Designing a nanobody against MoaE

Our target is the molybdenum cofactor biosynthesis protein MoaE. The site lies mainly toward its amino terminus, where a strand and a loop lead into a helix, offering a mix of hydrophobic and charged side chains.

Target sequence: METPSQTRYTVALGPEPLHAAALSERVRADDCGAVVTMAGVVRDTSDDGRSVTGMEYEAYREMALRELEAIAREALRRWPACNIAMAHRVGTLRVGEASVVVAVGAPHRAEAFDACEYCIDELKARVEVWKREHYADGGDPRWLENRAGHP

Starting nanobody: EVQLQASGGGLVQAGGSLRLSCAASGRTPGFDVMAWFRQAPGKEREFVTAINLIFLSTSYTDSVKGRFTISRDNAKNTVYLEMNSLKPEDTAVYYCATGNPPGGEVRLTPGDVDYWGQGTQVTVSS

Predicted starting complex, target first:
């Protein structure tokens, strides 16, 4: 029986609350001197200035997971000494809850920041996730695509 | 490679308690779920409980709900199984296991398991 795969990444999609500290712990290693964790959090204000009370996220599960995995593998080709964890939440979130967490462990901080930025930018550009803002004034929620990533 | 070491088994009288541990060594980002299975003499290995290491959610087979608790040591790659109110039918070899079910899933089938640990014997006397 072959030894199991030596993977340095995990990706996840689900309705449960995200725990940034849990993802940070998944990427820690004795040979990693830096851990960078980015959390995307639901704000109480939309880009057009309206007060937001909540956010709903939907994704086509199989496609979203495939793209998350592809992004992690690409990042590891560029920064092969990193450990990467990415998770996106689906369903209904309140203001202050995390919708996405990306964590990267790396030997030094430069790689950790670079890989983390690559992962979140590519996630926003490529992963099929839609969001719907809920407003305090009772206006109709609007479905929005995740914003395309820009270098 | 991942190696799993299960420990903490033993002989206990019915109604008693035991705590099992499963320590993982090796590269840990390569799996999302740690689970316990058990195998009684003459029976097939069956799922007992699991924890998802990303979402920290848990699942339990019906026969152990309310009696068993799976937990994780955040500072180590170790999971625990607290077994309370033990019954003779809990007698089995307990195995820890890891795998990567589709994102967010909190269960493994034997076919989903990437790595099995060595078993630890739990014997519950009546």
């Amino acid at each position: 029986m072959e030894t199991p795969s030596q993977t340095r990444y995990t990706v996840a999609l689900g309705p449960e609350p995200l725990h940034a500290a849990a993802l940070s712990e998944r990427v820690r290693a004795d040979d990693c001197g830096a851990v960078v964790t980015m959390a995307g959090v639901v704000r109480d204000t939309s880009d057009d200035g309206r007060s937001v009370t909540g956010m709903e996220y939907e994704a086509y599960r199989e496609m979203a997971l495939r793209e998350l995995e592809a992004i992690a593998r690409e990042a590891l080709r560029r920064w092969p000494a990193c450990n990467i964890a990415m998770a996106h939440r689906v369903g209904t979130l309140r203001v202050g809850e995390a919708s996405v967490v990306v964590a990267v462990g790396a030997p030094h901080r430069a790689e950790a920041f670079d890989a983390c930025e690559y992962c979140i930018d590519e996630l926003k550009a490529r992963v099929e996730v839609w969001k719907r803002e809920h407003y305090a004034d009772g206006g109709d929620p609007r479905w929005l695509e995740n914003r395309a990533g820009h270098p | 490679e991942v190696q799993l070491q299960a420990s903490g088994g033993g002989l206990v009288q019915a109604g008693g308690s035991l705590r099992l541990s499963c320590a993982a060594s090796g590269r840990t980002p390569g799996f999302d779920v740690m689970a316990w299975f058990r195998q009684a003499p003459g029976k097939e290995r069956e799922f007992v409980t699991a924890i998802n290491l990303i979402f920290l959610s848990t699942s339990y087979t019906d026969s152990v709900k309310g009696r068993f608790t799976i937990s994780r040591d955040n500072a180590k790659n170790t999971v625990y199984l607290e077994m309370n109110s033990l019954k003779p039918e809990d007698t089995a070899v307990y195995y820890c296991a890891t795998g990567n079910p589709p994102g967010g899933e909190v269960r493994l089938t034997p076919g989903d398991v990437d790595y099995w640990g060595q078993g630890t014997q739990v014997t519950v006397s009546s």

Residues are numbered sequentially along each chain, without an antibody numbering scheme. The structures and changes in binding we discuss are all predicted, and none is measured.

At the outset, the binder's CDR1 loop lies against target Arg8, Thr10, Arg26 and Asn83. CDR2 covers the target from Ala12 to Arg26, and CDR3 reaches Pro4 and Arg61. Each round mutates the best binder so far, which we call the parent sequence.

1. With p.Gly30Thr + p.Leu53Pro in place, predicted binding is weaker than for the parent sequence. In the parent, Gly30 only grazes the target and Leu53 rests against target Arg26. The variant cannot be placed reliably, so its contacts are unknown. Both mutations restrict the backbone and could distort a loop. We keep the parent.

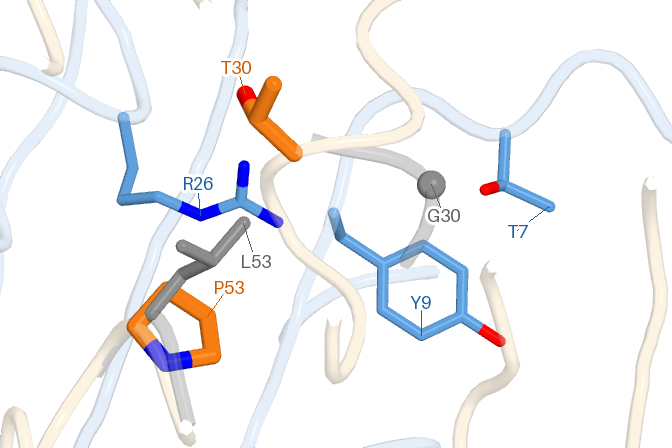
The p.Gly30Thr + p.Leu53Pro variant is laid onto the parent's pose near target Thr7, Tyr9 and Arg26, with old side chains gray, new ones orange and target residues blue. The close-ups each come from a single predicted structure, whose polar contacts are dashed; the discussion ignores those that don't recur across predictions.

2. Once p.Phe55Ser is made, the binder is expected to grip more loosely than the parent, which stays. The ring of Phe55 in CDR2 lies across target Ala12, Leu13, Gly14, Glu16 and Leu18. Serine's position is uncertain, but so small and polar a side chain probably leaves that patch uncovered.

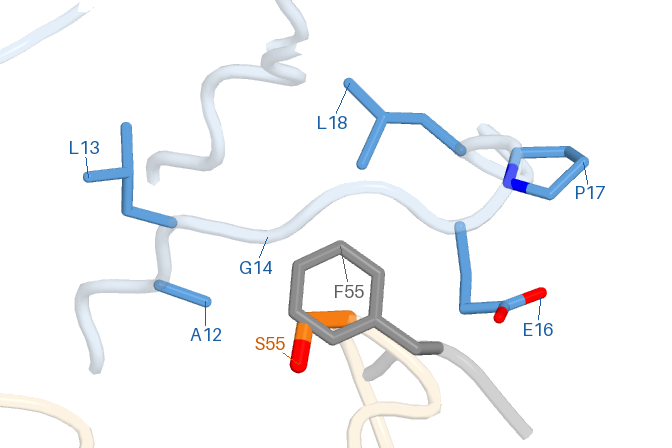
Here is p.Phe55Ser beside target Ala12, Leu13, Gly14, Glu16 and Leu18.

3. For p.Gly30Asp + p.Phe55Gly, computed binding is far lower, and the parent stands. Again there is no trustworthy pose. Glycine removes the ring at 55 altogether, while aspartate adds a charge to CDR1, and we cannot separate their effects.

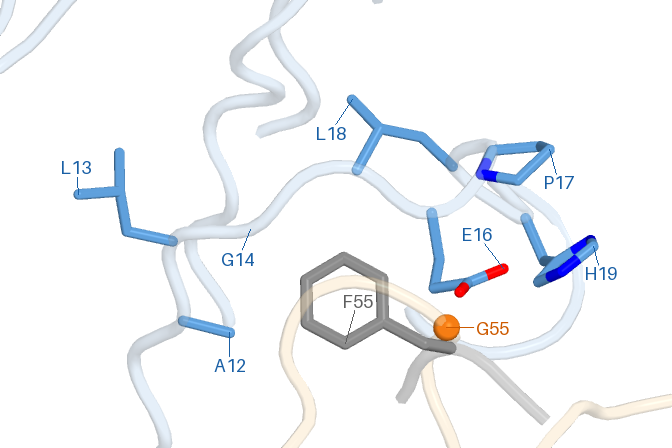
This view shows p.Phe55Gly with the target stretch from Ala12 to His19.

4. With p.Thr28Trp + p.Asp32Asn in place, predicted binding is far stronger, and this becomes the parent. In CDR1, position 28 trades a backbone hydrogen bond to target Arg26 for side-chain packing against it. Position 32 loses its charge and its hydrogen bond to target Thr10. Binder Arg27 also leaves the like-charged target Arg8. New packing or reduced repulsion might help, but neither mutation is tested alone.

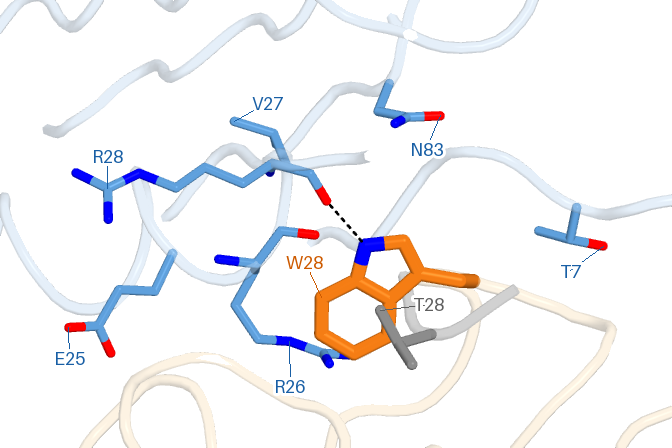
Here p.Thr28Trp appears with target Thr7, Glu25, Arg26 and Asn83.

5. Once p.Ile54Leu + p.Leu56Phe is made, the modelled grip is looser, so we keep the parent. Leu54 retains target Leu23 and Arg26 but loses Ala12, while Phe56 meets the same His19 and Ala22 as leucine does. Binder Pro29 also loses target Tyr9. Shape may matter here as much as hydrophobicity.

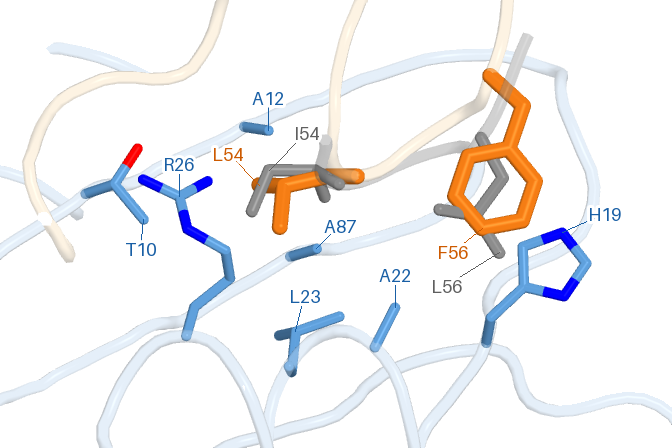
We see p.Ile54Leu + p.Leu56Phe among target Ala12, His19, Ala22, Leu23 and Arg26.

6. For p.Pro29Leu, predicted binding is higher, and we carry it forward. Leucine keeps proline's packing against target Arg8, Tyr9, Arg26 and Asn83, while its backbone hydrogen bonds go to Thr7 and Thr10 instead of Arg26. Unlike proline, it has a backbone NH to donate, which may help seat CDR1. The gain comes even though binder Trp28 and Ile54 slip off target Arg26 and Arg27 returns toward target Arg8.

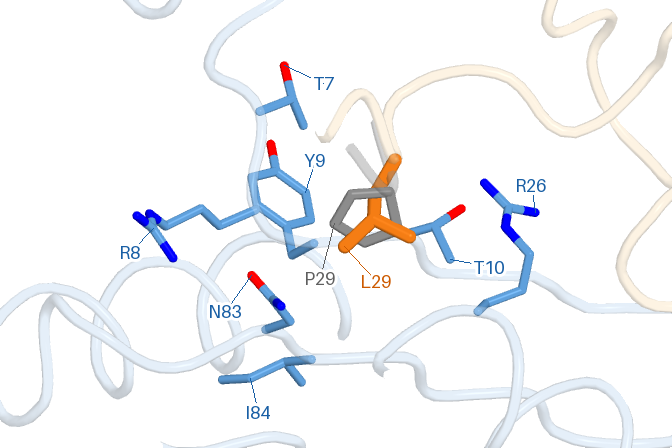
This is p.Pro29Leu with target Thr7, Arg8, Tyr9, Thr10, Arg26 and Asn83.

7. With p.Trp28Thr + p.Pro101Leu in place, computed binding is stronger, giving us a new parent. Trp28, by now against target Thr7, reverts to threonine and recovers its backbone hydrogen bond to Arg26. Position 101 in CDR3 has no lasting contact either way. Among other shifts, binder Leu29 settles against target Thr10, and framework Asn74 bonds to target Glu25. Tryptophan appears dispensable here, though we cannot divide the credit.

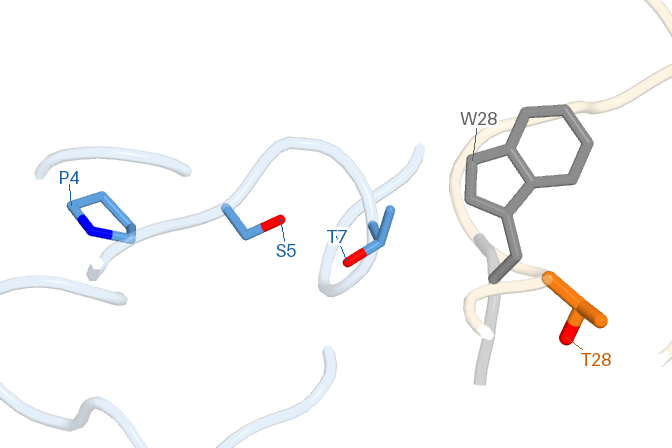
Here p.Trp28Thr is drawn with target Pro4, Ser5 and Thr7.

8. Once p.Leu53Trp + p.Gly103Tyr is made, the binder is predicted to grip about as tightly as the parent, which we retain. Trp53 leans on target Arg26 as leucine does. In CDR3, Tyr103 lies against target Arg61 and Leu65, where glycine makes only glancing contact. Losses at target Ala12 and Glu25 may offset the added packing.

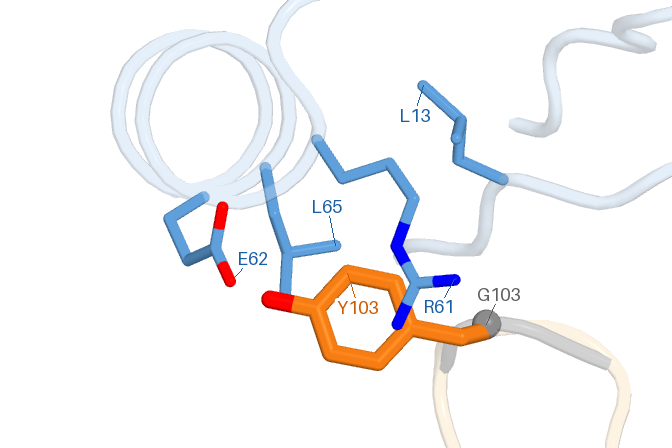
This view shows p.Gly103Tyr near target Leu13, Arg61, Glu62 and Leu65.

9. For p.Phe31Leu + p.Val106Thr, modelled binding is higher, and both mutations join the parent. Position 31 keeps its backbone hydrogen bond to target Arg26, and neither residue at 106 holds a contact. The changes are elsewhere: binder Asn32 bonds to target Thr10 and Arg26, and the Leu29 backbone bonds to Arg26, although Ile54 loses target Ala12. The benefit may be indirect, through how CDR1 sits.

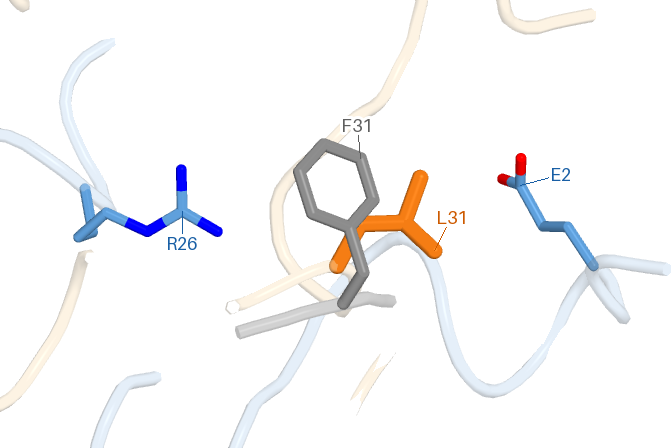
We see p.Phe31Leu with target Glu2 and Arg26.

10. With p.Leu29His + p.Leu31Val in place, predicted binding is weaker, and the parent stays. Histidine forms hydrogen bonds to target Asn83 and the Arg28 backbone, but gives up leucine's contacts with Tyr9, Thr10 and Arg26. Val31 preserves the backbone bond to Arg26. The new polar contacts seem not to repay the lost packing, though valine may contribute.

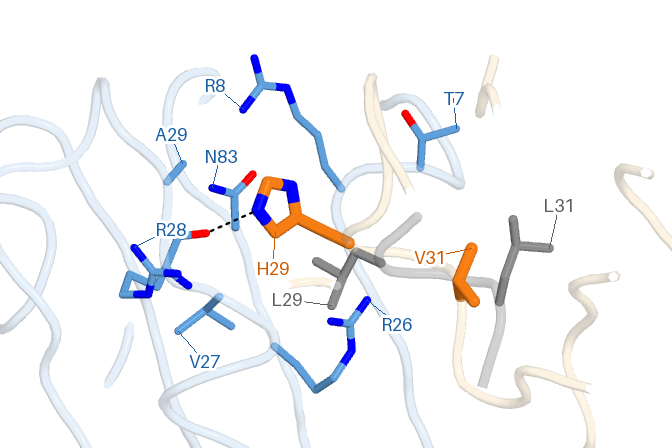
Here is p.Leu29His + p.Leu31Val near target Arg8, Arg26, Val27, Arg28 and Asn83.

11. Once p.Phe55Arg is made, the expected grip is far looser, so the parent remains. Arginine still reaches target Gly14, Glu16 and Leu18, and adds hydrogen bonds to His19 and the backbones of Glu16 and His88. However, it leaves Ala12 and Leu13. A flexible, charged chain is probably a poor substitute for a flat ring on this largely nonpolar patch.

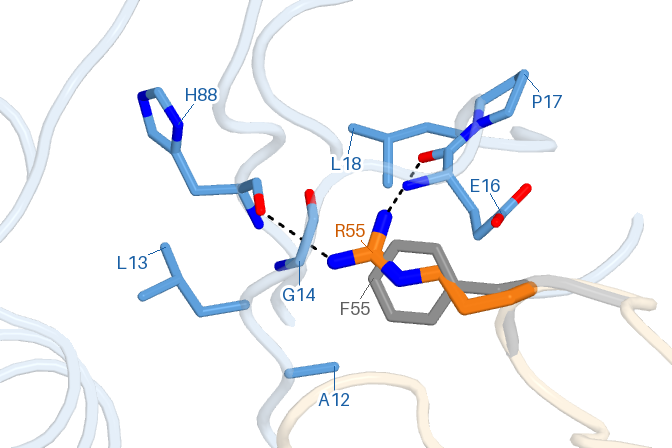
This is p.Phe55Arg beside target Ala12, Leu13, Gly14, Glu16, Leu18 and His88.

12. For p.Arg27Pro, predicted binding is about steady, and we keep the parent. Proline preserves contact with target Thr7 and removes the positive charge near Arg8, while binder Asn32 loses its bond to target Arg26. Either these changes cancel or neither matters much.

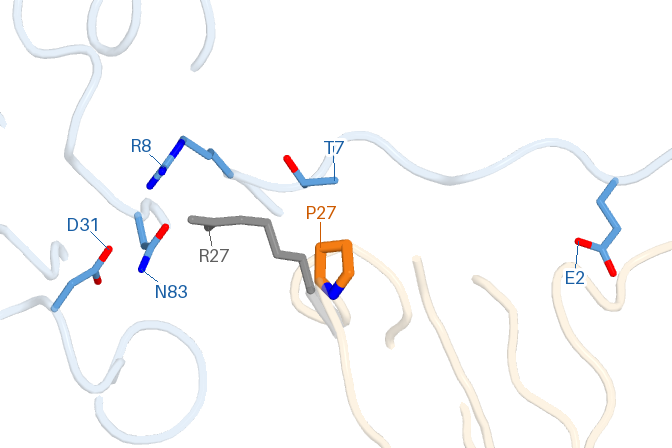
Here p.Arg27Pro appears with target Thr7, Arg8 and Asp31.

13. With p.Leu29Pro + p.Leu101Arg in place, computed binding is weaker, and the parent stands. Proline holds on to target Arg8 and Asn83 but loses Tyr9, Thr10 and Arg26. Arg101, like leucine, finds no stable partner. The result agrees with round 6, although the added charge could also play a part.

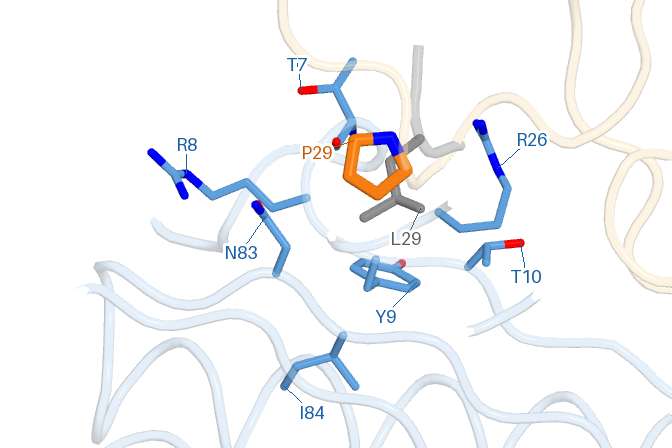
We see p.Leu29Pro with target Arg8, Tyr9, Thr10, Arg26 and Asn83.

14. Once p.Leu31Tyr + p.Phe55Ile is made, the binder is predicted to grip far more loosely, and we retain the parent. Tyr31 keeps the backbone bond to target Arg26 and adds packing and a hydrogen bond at Glu2. Ile55 holds only Glu16 of the ring's patch, and binder Pro102 loses target Leu13 and Leu65. The missing ring is the likelier cause, given rounds 2 and 11.

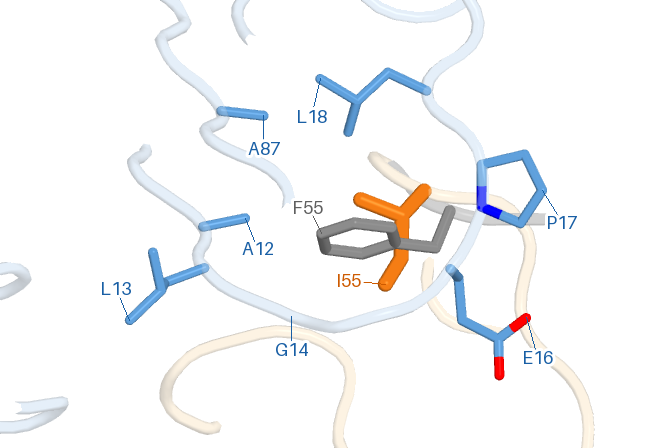
This view shows p.Phe55Ile with target Ala12, Leu13, Gly14, Glu16 and Leu18.

15. For p.Thr28Asn + p.Leu29Gly, modelled binding is lower, so the parent stays. Asn28 keeps the backbone bond to target Arg26 and adds a side-chain one. Gly29 only skims the surface that leucine covers, and the Gly30 backbone bonds to target Thr7. Again, extra hydrogen bonds appear not to replace leucine's packing.

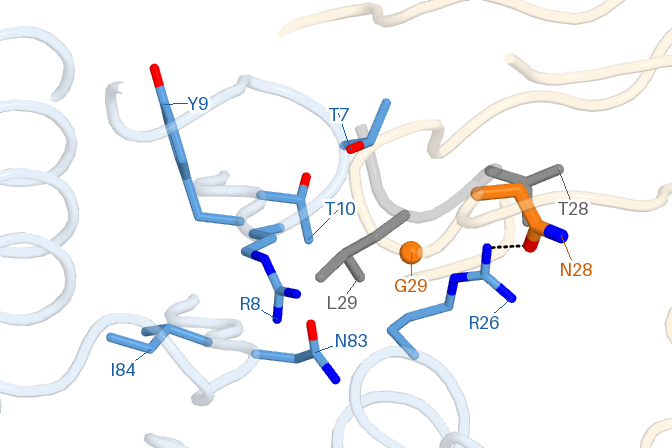
Here is p.Thr28Asn + p.Leu29Gly near target Thr7, Tyr9, Thr10 and Arg26.

16. With p.Asn32Thr + p.Phe55Ile in place, predicted binding is far weaker, and the parent remains. Thr32 lacks asparagine's hydrogen bonds to target Thr10 and Arg26, and Ile55 merely brushes the patch from Ala12 to Leu18. Both losses may count, but taken with round 14, this suggests that hydrophobicity alone is insufficient at 55.

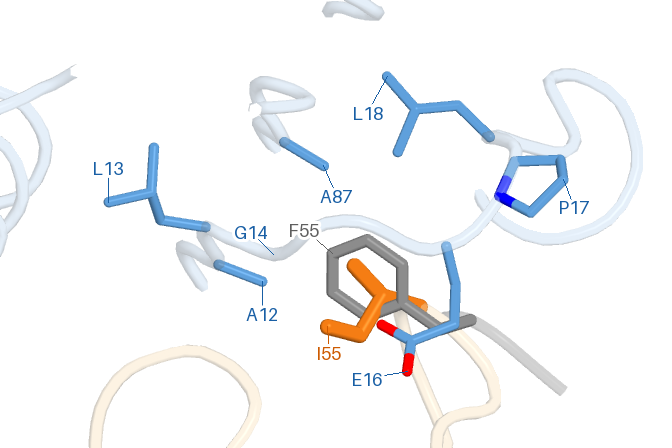
Here p.Phe55Ile is drawn with target Ala12 through Leu18 and Ala87.

The best design overall comes from round 9 and carries p.Pro29Leu + p.Phe31Leu + p.Asp32Asn + p.Pro101Leu + p.Val106Thr. Its interface is modelled with confidence, and it is predicted to bind far more strongly than the starting nanobody.

Final sequence: EVQLQASGGGLVQAGGSLRLSCAASGRTLGLNVMAWFRQAPGKEREFVTAINLIFLSTSYTDSVKGRFTISRDNAKNTVYLEMNSLKPEDTAVYYCATGNLPGGETRLTPGDVDYWGQGTQVTVSS

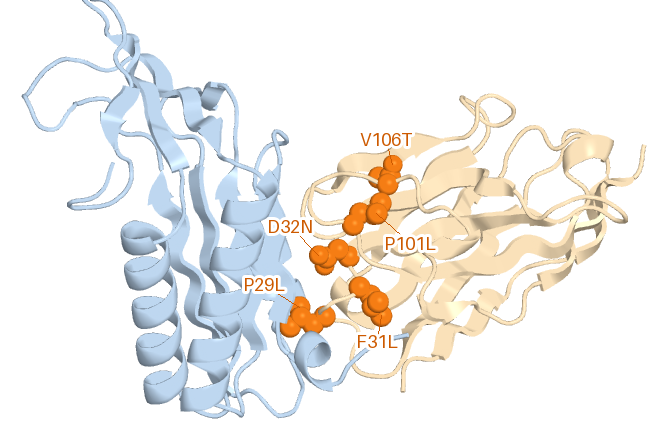
The whole final complex shows the target in pale blue and the binder in pale orange, with side chains that differ from the start as orange spheres.

So what does MoaE want? The predictions favor phenylalanine at binder position 55, over target Ala12 to Leu18, and leucine at 29, against target Arg8 to Thr10, Arg26 and Asn83. Around them, the favored design bonds to target Arg26 through the backbones of Thr28, Leu29 and Leu31 and through Asn32, which also reaches Thr10. Hydrophobic Leu53, Ile54 and Leu56 cover the target helix. At the edges, binder Arg72 and Glu105 form salt bridges with target Glu25 and Arg61, and Pro102 meets target Leu13 and Leu65, though these positions are untested.

The predictions argue against small, charged or branched replacements at 55, and against proline at 29. Histidine and glycine at 29 also fare poorly, albeit alongside other mutations. Extra bulk at 53 and 103 together brings no computed gain. Above all, the models favor preserving close packing at 29 and 55 over trading it for more hydrogen bonds.